A surface that places aromatic rings beside acidic, basic and amide side chains poses a double problem for a binder. It must cover the nonpolar patches while leaving each polar group either a partner or access to water. The target here, a glycosyltransferase from Enterobacterales (possibly a single domain of it), presents such a surface to a nanobody. All structures described below come from computation, and every gain, loss or tie is an estimate, with nothing measured.

Target sequence: MTNSDTSDLYNNQKNIVFVITKSEVGGAQTWVSQLKFILEEKHNIFLITSETGWLTDFFEPEKVKIVPGLVSMLKPGAIFKISSALKEFNADLVISNSATAGLYSRLAKIFYRHKHIYVSHGWSCIYNGGRFEKIFCLIERFLSLLTNKVLCVSINDQYNATHVIGINADKTVVIRNSINPMEKKTSSIRNLKFCL

Starting nanobody: EVQLVESGGGLVQPGGSLRLSCAASGSTFSILIMAWYRQAPGKGRELVAGINLFGGTFYADSVKGRFTISRDNAKNTLYLQMNSLRPEDTAVYYCAFVIQRGSYFDVHLYWGQGTLVTVSS

Predicted structure:
Amino acid sequence: MTNSDTSDLYNNQKNIVFVITKSEVGGAQTWVSQLKFILEEKHNIFLITSETGWLTDFFEPEKVKIVPGLVSMLKPGAIFKISSALKEFNADLVISNSATAGLYSRLAKIFYRHKHIYVSHGWSCIYNGGRFEKIFCLIERFLSLLTNKVLCVSINDQYNATHVIGINADKTVVIRNSINPMEKKTSSIRNLKFCL
Amino acid sequence: EVQLVESGGGLVQPGGSLRLSCAASGSTFSILIMAWYRQAPGKGRELVAGINLFGGTFYADSVKGRFTISRDNAKNTLYLQMNSLRPEDTAVYYCAFVIQRGSYFDVHLYWGQGTLVTVSS
């Protein structure tokens, strides 16, 4: 048992990048932090967000990239900054956690190919779309073509994904207790293992 | 309605030790993350150590190897064992709990009032 055993220990290690618009405490940010603690037992975990805050405190500075353009859908330069960060991190899997983060990071696939999980923490195109709801839902439907799995926080969230937005049902999965984790048996962990 | 109360601060000589405690009253369910922060005079508040439901821990580089975070889930009490204390550890120490009170979206950060730690000869 020599240097090859050390190399074998890292053979299945992946570089996983969370992308989320804001770093202030909230449901989505807490979900990311909890999953980071679980996944970092085996994997390298990185974060892309718009500014430092509560969430970035749990990451080593070299594993965080700040992309201020994440706060606005009118900052397409963020696509290039995210793709560059993904390349720097040698990303295998990207997990996006908000509408704008999901937009830019899925489009970054054009410049850096990766497996992508989008986590709906509530469909903002439906709840916050207002009179532009149909346009935003069409954008999310298109983005689902660039997405390997869509994790939904409830059965109703999954219904909205498939019936209101039009995302292929085969891509959707309901995650239960996404913030109230049980050890390694939560649906979030199970579904991530499936994609890894 | 959730209240966090820190204790165990005080004056200690360099190289000494202190143990901080933080007890939560009110709700005992859905405490997701427990953490210690500190704020030195003239500086911003910084994360010192954190612990999650799975026992996963995080430590600031400045305290690794000297501080140990732990919890007693039965008592909803968070601890910080501080060893080999240095003058730069002088700060007001705050506990902070991330608590989910119901739905997925009802997640809040609660702060204690703080306990002063002074490391001075």
């Amino acid at each position: 048992m020599t240097n090859s055993d050390t190399s074998d220990l890292y053979n299945n290690q992946k570089n996983i990048v969370f992308v989320i618009t804001k770093s202030e405490v909230g449901g989505a940010q807490t979900w990311v932090s909890q999953l980071k603690f679980i996944l970092e037992e085996k994997h390298n975990i990185f974060l892309i967000t718009s500014e430092t805050g509560w969430l970035t405190d749990f990451f080593e500075p070299e594993k965080v990239k700040i992309v201020p353009g994440l706060v606005s859908m009118l900052k397409p330069g963020a696509i290039f900054k995210i793709s560059s960060a993904l390349k720097e991190f040698n990303a295998d899997l990207v997990i996006s956690n908000s509408a704008t983060a999901g937009l830019y990071s899925r489009l970054a696939k054009i410049f850096y190919r990766h497996k992508h999980i989008y986590v709906s923490h509530g469909w903002s195109c439906i709840y916050n779309g207002g009179r532009f709801e149909k346009i935003f839902c069409l954008i999310e439907r298109f983005l689902s073509l660039l997405t390997n799995k869509v994790l939904c926080v409830s059965i109703n969230d999954q219904y909205n994904a498939t019936h209101v937005i039009g995302i292929n049902a085969d891509k959707t999965v309901v995650i239960r207790n996404s913030i109230n984790p049980m050890e390694k048996k939560t649906s979030s962990i199970r579904n991530l293992k499936f994609c890894l | 309605e959730v209240q966090l109360v820190e204790s165990g601060g005080g004056l200690v000589q360099p190289g000494g030790s202190l143990r901080l405690s933080c007890a939560a009253s009110g709700s005992t369910f859905s405490i997701l993350i427990m953490a210690w922060y500190r704020q030195a005079p003239g500086k911003g508040r910084e994360l010192v150590a954190g612990i999650n439901l799975f026992g996963g821990t995080f430590y600031a580089d400045s305290v690794k190897g000297r501080f140990t975070i732990s919890r007693d889930n039965a008592k909803n009490t968070l601890y910080l064992q501080m060893n080999s204390l240095r003058p730069e550890d002088t700060a007001v120490y705050y506990c902070a709990f991330v608590i989910q009170r119901g739905s997925y979206f009802d997640v809040h950060l609660y702060w204690g009032q703080g306990t002063l730690v002074t490391v001075s000869s």

Residues are numbered sequentially along each chain, without an antibody numbering scheme. In the starting model, the nanobody's CDR1 lies against target T30, Q34 and W54, while CDR2 and the nearby framework cover target F37, D57 and F58. CDR3 reaches from target V25 to H121 and I179. Each round alters the reference, meaning the best design so far, and is compared with it. All substitutions are in the binder.

The first round, L53S in CDR2, is predicted to strengthen binding. The leucine rests on target P181, whereas the serine forms a hydrogen bond with target Q34. A small hydroxyl paired with an amide appears to be worth more here than a nonpolar contact with proline. S53 is carried into the reference.

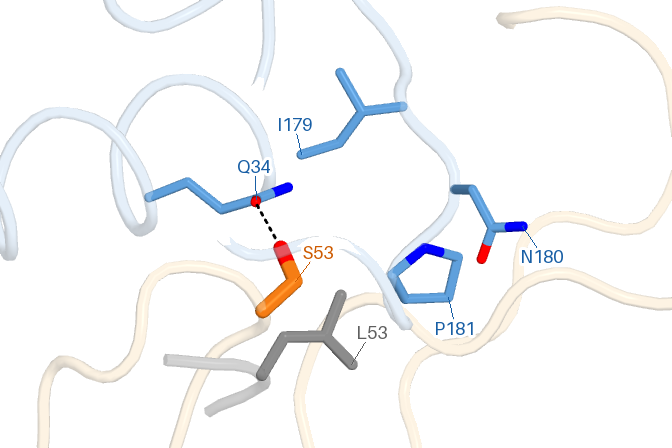
L53S near target Q34 and P181, with the old side chain in gray, the new one in orange and target residues in blue. Here and below, any dashes link polar atoms that lie close in one sampled model; only those that persist from model to model count as bonds in the text.

Round two combines I31P in CDR1 with Y104L in CDR3 and underperforms in silico. Neither residue at binder position 31 keeps a steady hold on the target. Binder Y104 hydrogen-bonds to target H121 and lies against H121, V153 and N177, while leucine only grazes V153, N177 and S178. Binder F105 picks up target V153. The lost ring may matter, but so may proline's constraint on the backbone, and both substitutions are dropped.

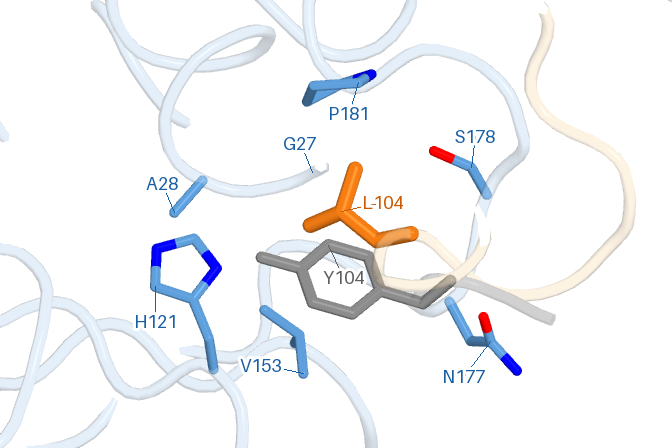
Y104L among target H121, V153, N177 and S178.

With S30F in CDR1, the nanobody is predicted to bind far worse. The serine sits against target P181, but the phenylalanine merely brushes target I179. Binder F54 takes up the contact with P181, and binder Y104 no longer packs against target H121. The large ring seems to find no place of its own and to disturb the fit elsewhere, so serine stays.

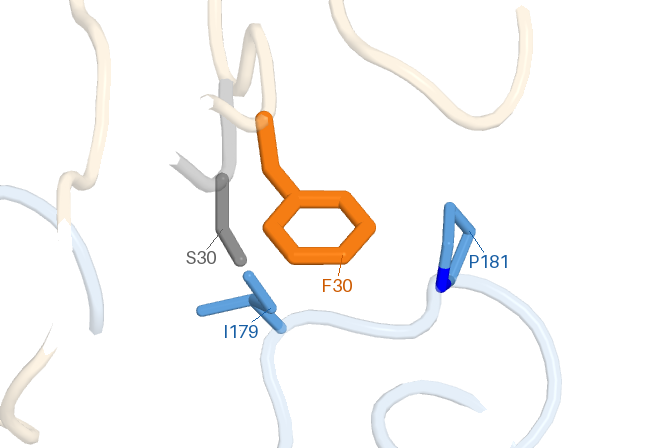
S30F beside target I179 and P181.

Round four pairs L32F with F105W, and the pair is predicted to weaken binding. Binder F32 keeps the leucine's contact with target T30 and adds I179, while binder W105 lies on target H121 as the phenylalanine does. Binder L109 also gains target W54. These contacts do not explain the decline, which cannot be assigned to either enlargement. Neither is kept.

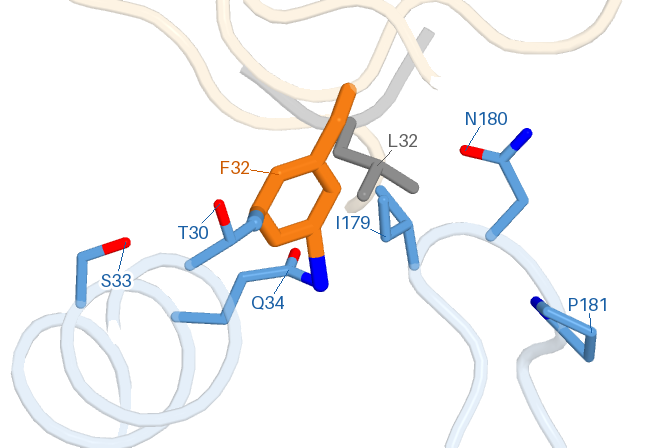
L32F near target T30, Q34 and I179.

Next come L32I and F58K, which together outperform the reference in silico. At binder position 32, the contact shifts from target T30 to Q34 and I179. At binder position 58, in CDR2, phenylalanine lies against target F37 and F58. Lysine gives up F37, keeps F58 and forms a salt bridge with target E60. Its hydrocarbon stem can cover a ring while its charged tip reaches an acid, which plausibly suits this boundary between aromatic and acidic surface. The share of each substitution is unknown, and both enter the reference.

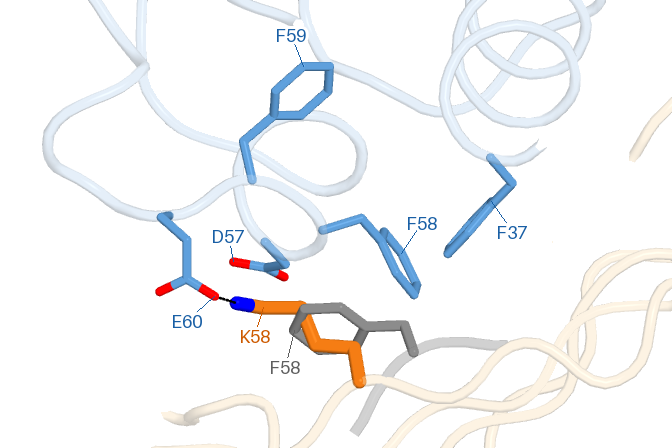
F58K beside target F37, F58 and E60.

In round six, K58R with L109F is predicted to bind far worse. The arginine retains the salt bridge to target E60, lies along target F58, F59 and E60, and hydrogen-bonds to the backbone of target D57 and F59. Binder F109, in CDR3, touches the same target V25 and W54 as the leucine, while binder Y104 and V107 lose target I179. A richer local network evidently does not guarantee a better design, and the pair is rejected.

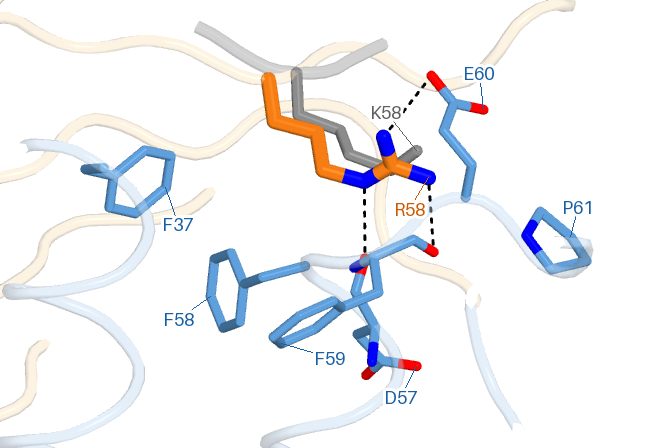
K58R alongside target D57, F58, F59 and E60.

Y104F leaves predicted binding about the same. Removing the hydroxyl ends the hydrogen bond to target H121, and the contact with target I179 goes too. The ring still lies on H121 and now meets target G27, W31 and N177. The hydrogen bond thus looks dispensable when an aromatic ring remains to make other contacts. The reference keeps tyrosine.

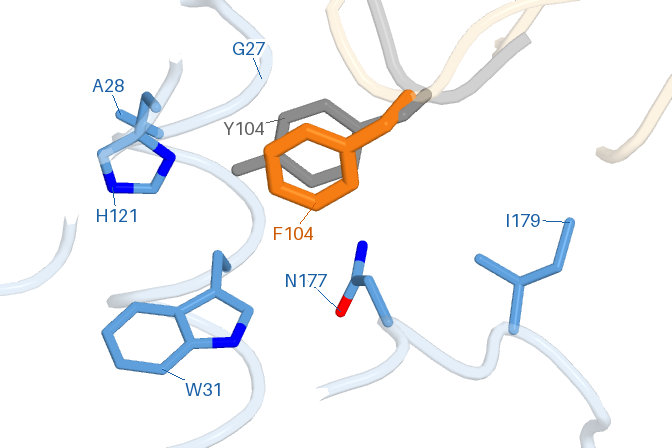
Y104F among target G27, W31, H121 and N177.

Round eight takes L109F alone, and it underperforms in silico. The ring reaches only the leucine's partners, target V25 and W54, and binder Y104 and V107 again let go of target I179. The added bulk may shift CDR3 without covering anything new, so leucine stays. Because this decline is smaller than in round six, arginine at binder position 58 probably adds a penalty of its own, at least in that combination.

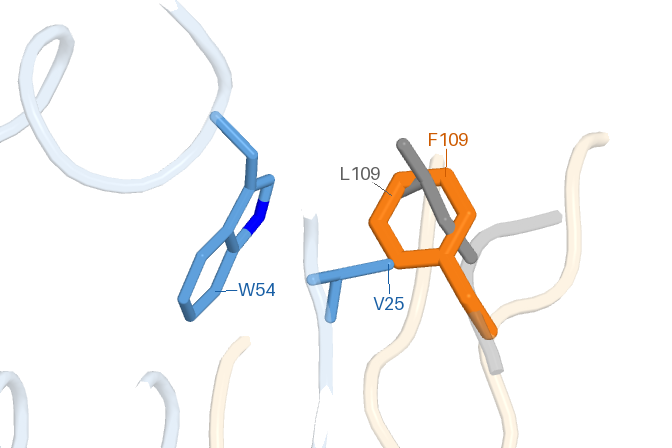
L109F against target V25 and W54.

I32H makes no appreciable difference in silico. The isoleucine touches target Q34 and I179. The histidine keeps I179, adds target T30 and engages Q34 through a backbone hydrogen bond, while binder V98 also reaches T30. This position apparently accepts a polar ring as readily as a branched hydrocarbon. I32 remains in the reference.

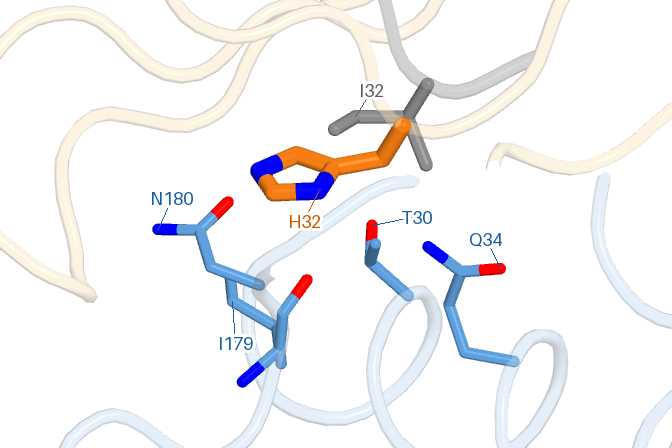
I32H near target T30, Q34 and I179.

Weaker binding is predicted for V107Y in CDR3. Valine touches target G26 and I179, whereas tyrosine spreads over target G26, G27 and T30. It leaves I179, as does binder Y104. Glycines let a partner come close to the backbone, and a compact side chain may use that closeness better than a large ring. Valine is retained.

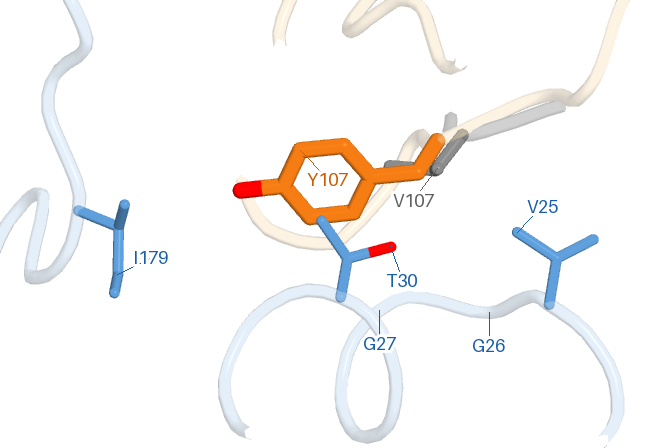
V107Y by target G26, G27, T30 and I179.

Round eleven, Q100E in CDR3, is predicted to bind worse. The glutamine lies against target I179, while the glutamate forms a salt bridge with target K184. Binder F54 gains target K185, but binder Y104 and V107 part from I179. An ion pair must repay the cost of stripping water from both charges, and this one may fail to do so. The reference is unchanged.

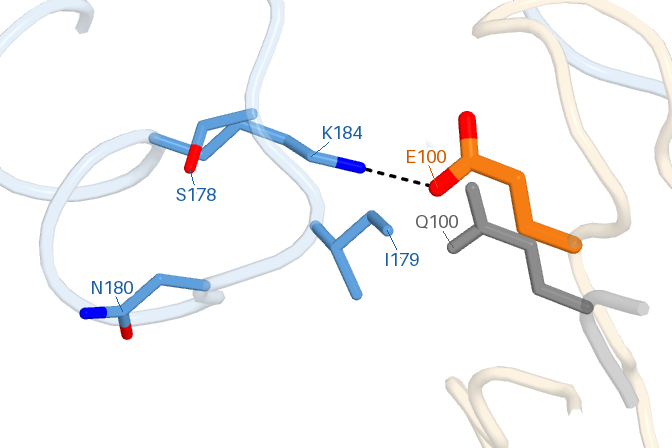
Q100E near target I179 and K184.

The charge reversal K58D underperforms by a wide margin in silico. The lysine's contact with target F58 and its salt bridge to target E60 both disappear. Aspartate instead touches target F37 and pairs with target K36, but it also lies close to the like charge of target E40. A short acid probably suits this largely aromatic and acidic patch poorly, even with a salt bridge of its own. Lysine stays.

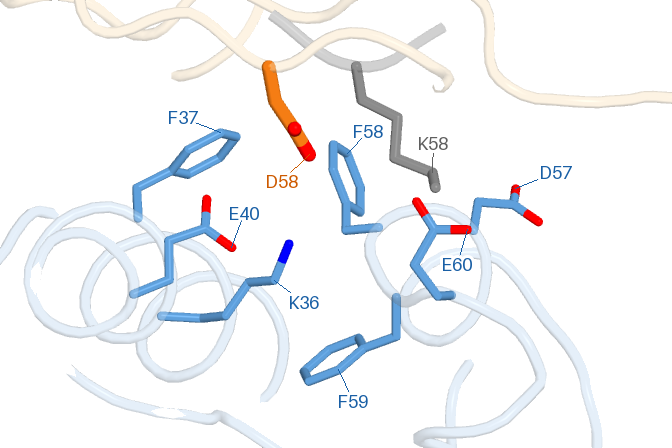
K58D amid target K36, F37, E40, F58 and E60.

For I33Q in CDR1, predicted binding is essentially unchanged. Glutamine preserves the isoleucine's contacts with target W54 and F58 and adds a hydrogen bond to W54, while binder Y104 and V107 lose target I179. The new bond may simply offset the cost of placing an amide against aromatic rings. The substitution is not adopted.

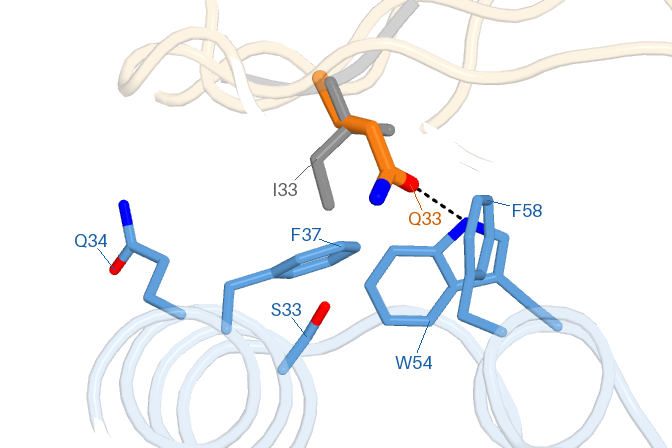
I33Q against target W54 and F58.

In round fourteen, N52S in CDR2 outperforms the reference in silico. Asparagine and serine both touch target F37, so the visible changes lie elsewhere: binder F54 gains target K184, and binder K58 gains F37. The smaller side chain may let CDR2 settle more closely. Binder Y104 and V107 lose target I179 here too, so that loss alone is an unlikely explanation for the earlier declines. S52 joins the reference.

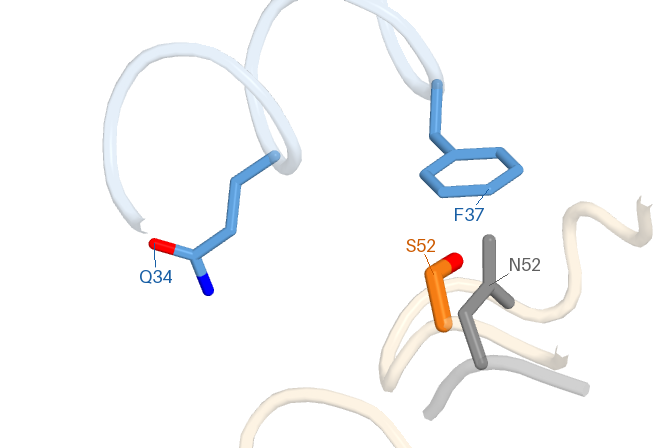
N52S beside target Q34 and F37.

A35P, at the end of CDR1, is predicted to weaken binding. Alanine scarcely reaches target F58, and proline makes firmer contact with it, so the contacts do not account for the result. Proline removes a backbone NH and restricts the chain, which could strain the nanobody's own structure. Alanine is kept.

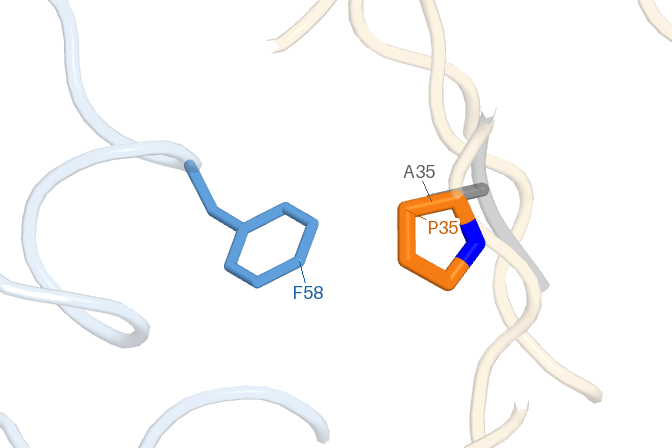
A35P next to target F58.

Round sixteen combines F105G with V107P and performs about level with the reference in silico. Glycine gives up the phenylalanine's contact with target H121, and binder Y104 loses target V153 and H121, including the hydrogen bond. Proline extends the valine's contact with target G26 to G27 and T30, and binder A35 settles against target F58. Either the H121 contacts contribute little or the new ones compensate. Neither substitution is carried forward.

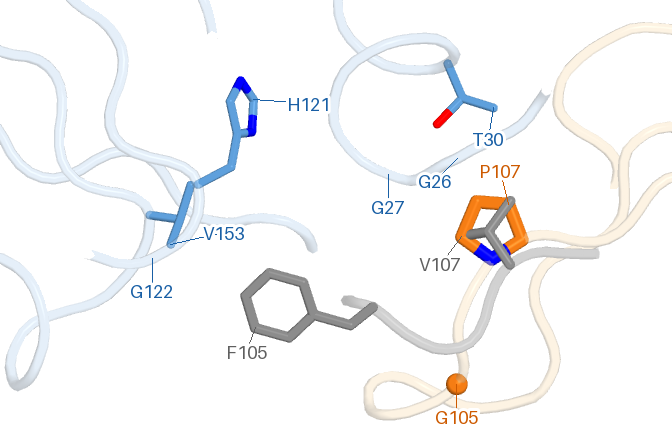
V107P and F105G with target G26, G27, T30, H121 and V153.

The best design overall is the reference from round fourteen, carrying L32I, N52S, L53S and F58K. It is predicted to bind far better than the starting nanobody, and its interface is modelled with confidence.

Final nanobody: EVQLVESGGGLVQPGGSLRLSCAASGSTFSIIIMAWYRQAPGKGRELVAGISSFGGTKYADSVKGRFTISRDNAKNTLYLQMNSLRPEDTAVYYCAFVIQRGSYFDVHLYWGQGTLVTVSS

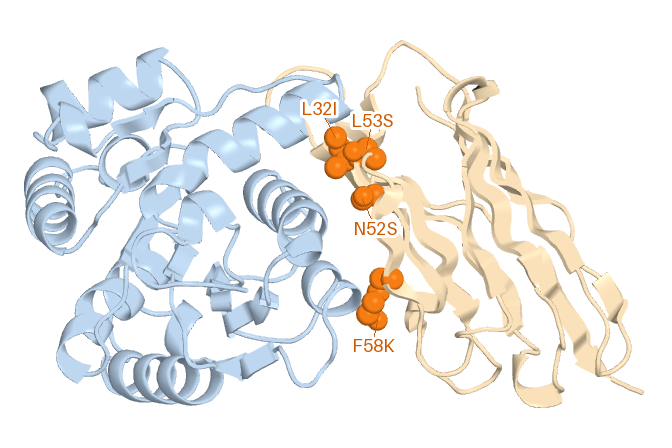
The whole final complex, with the target in pale blue, the binder in pale orange and the side chains that differ from the start as orange spheres.

The predictions favor a binder that covers the target's aromatic patch of F37, W54 and F58 with side chains of modest bulk. Binder I33, L47, S52, K58 and V98 do this, with glutamine tolerated at 33. At the acidic edge, binder Y37 hydrogen-bonds to target D57 and binder K64 pairs with target E60, though binder D61 remains near that same acid. Binder F54 spans target Q34, I38, P181, K184 and K185, and binder position 32, on target T30 and Q34, accepts isoleucine or histidine.

Serine is favored at binder positions 52 and 53, and lysine at 58. The final model shows that lysine lying along target F37, F58 and F59, with neither its earlier salt bridge nor the S53 hydrogen bond evident, so fit may matter as much as those bonds. In CDR3, the predictions support tyrosine or phenylalanine at 104, by target H121, although that contact can be traded for others, and aliphatic side chains at 107 and 109, by target G26 and V25. They disfavor large rings at binder positions 30, 107 and 109, acids at 58 and 100, proline at 35 and probably arginine at 58.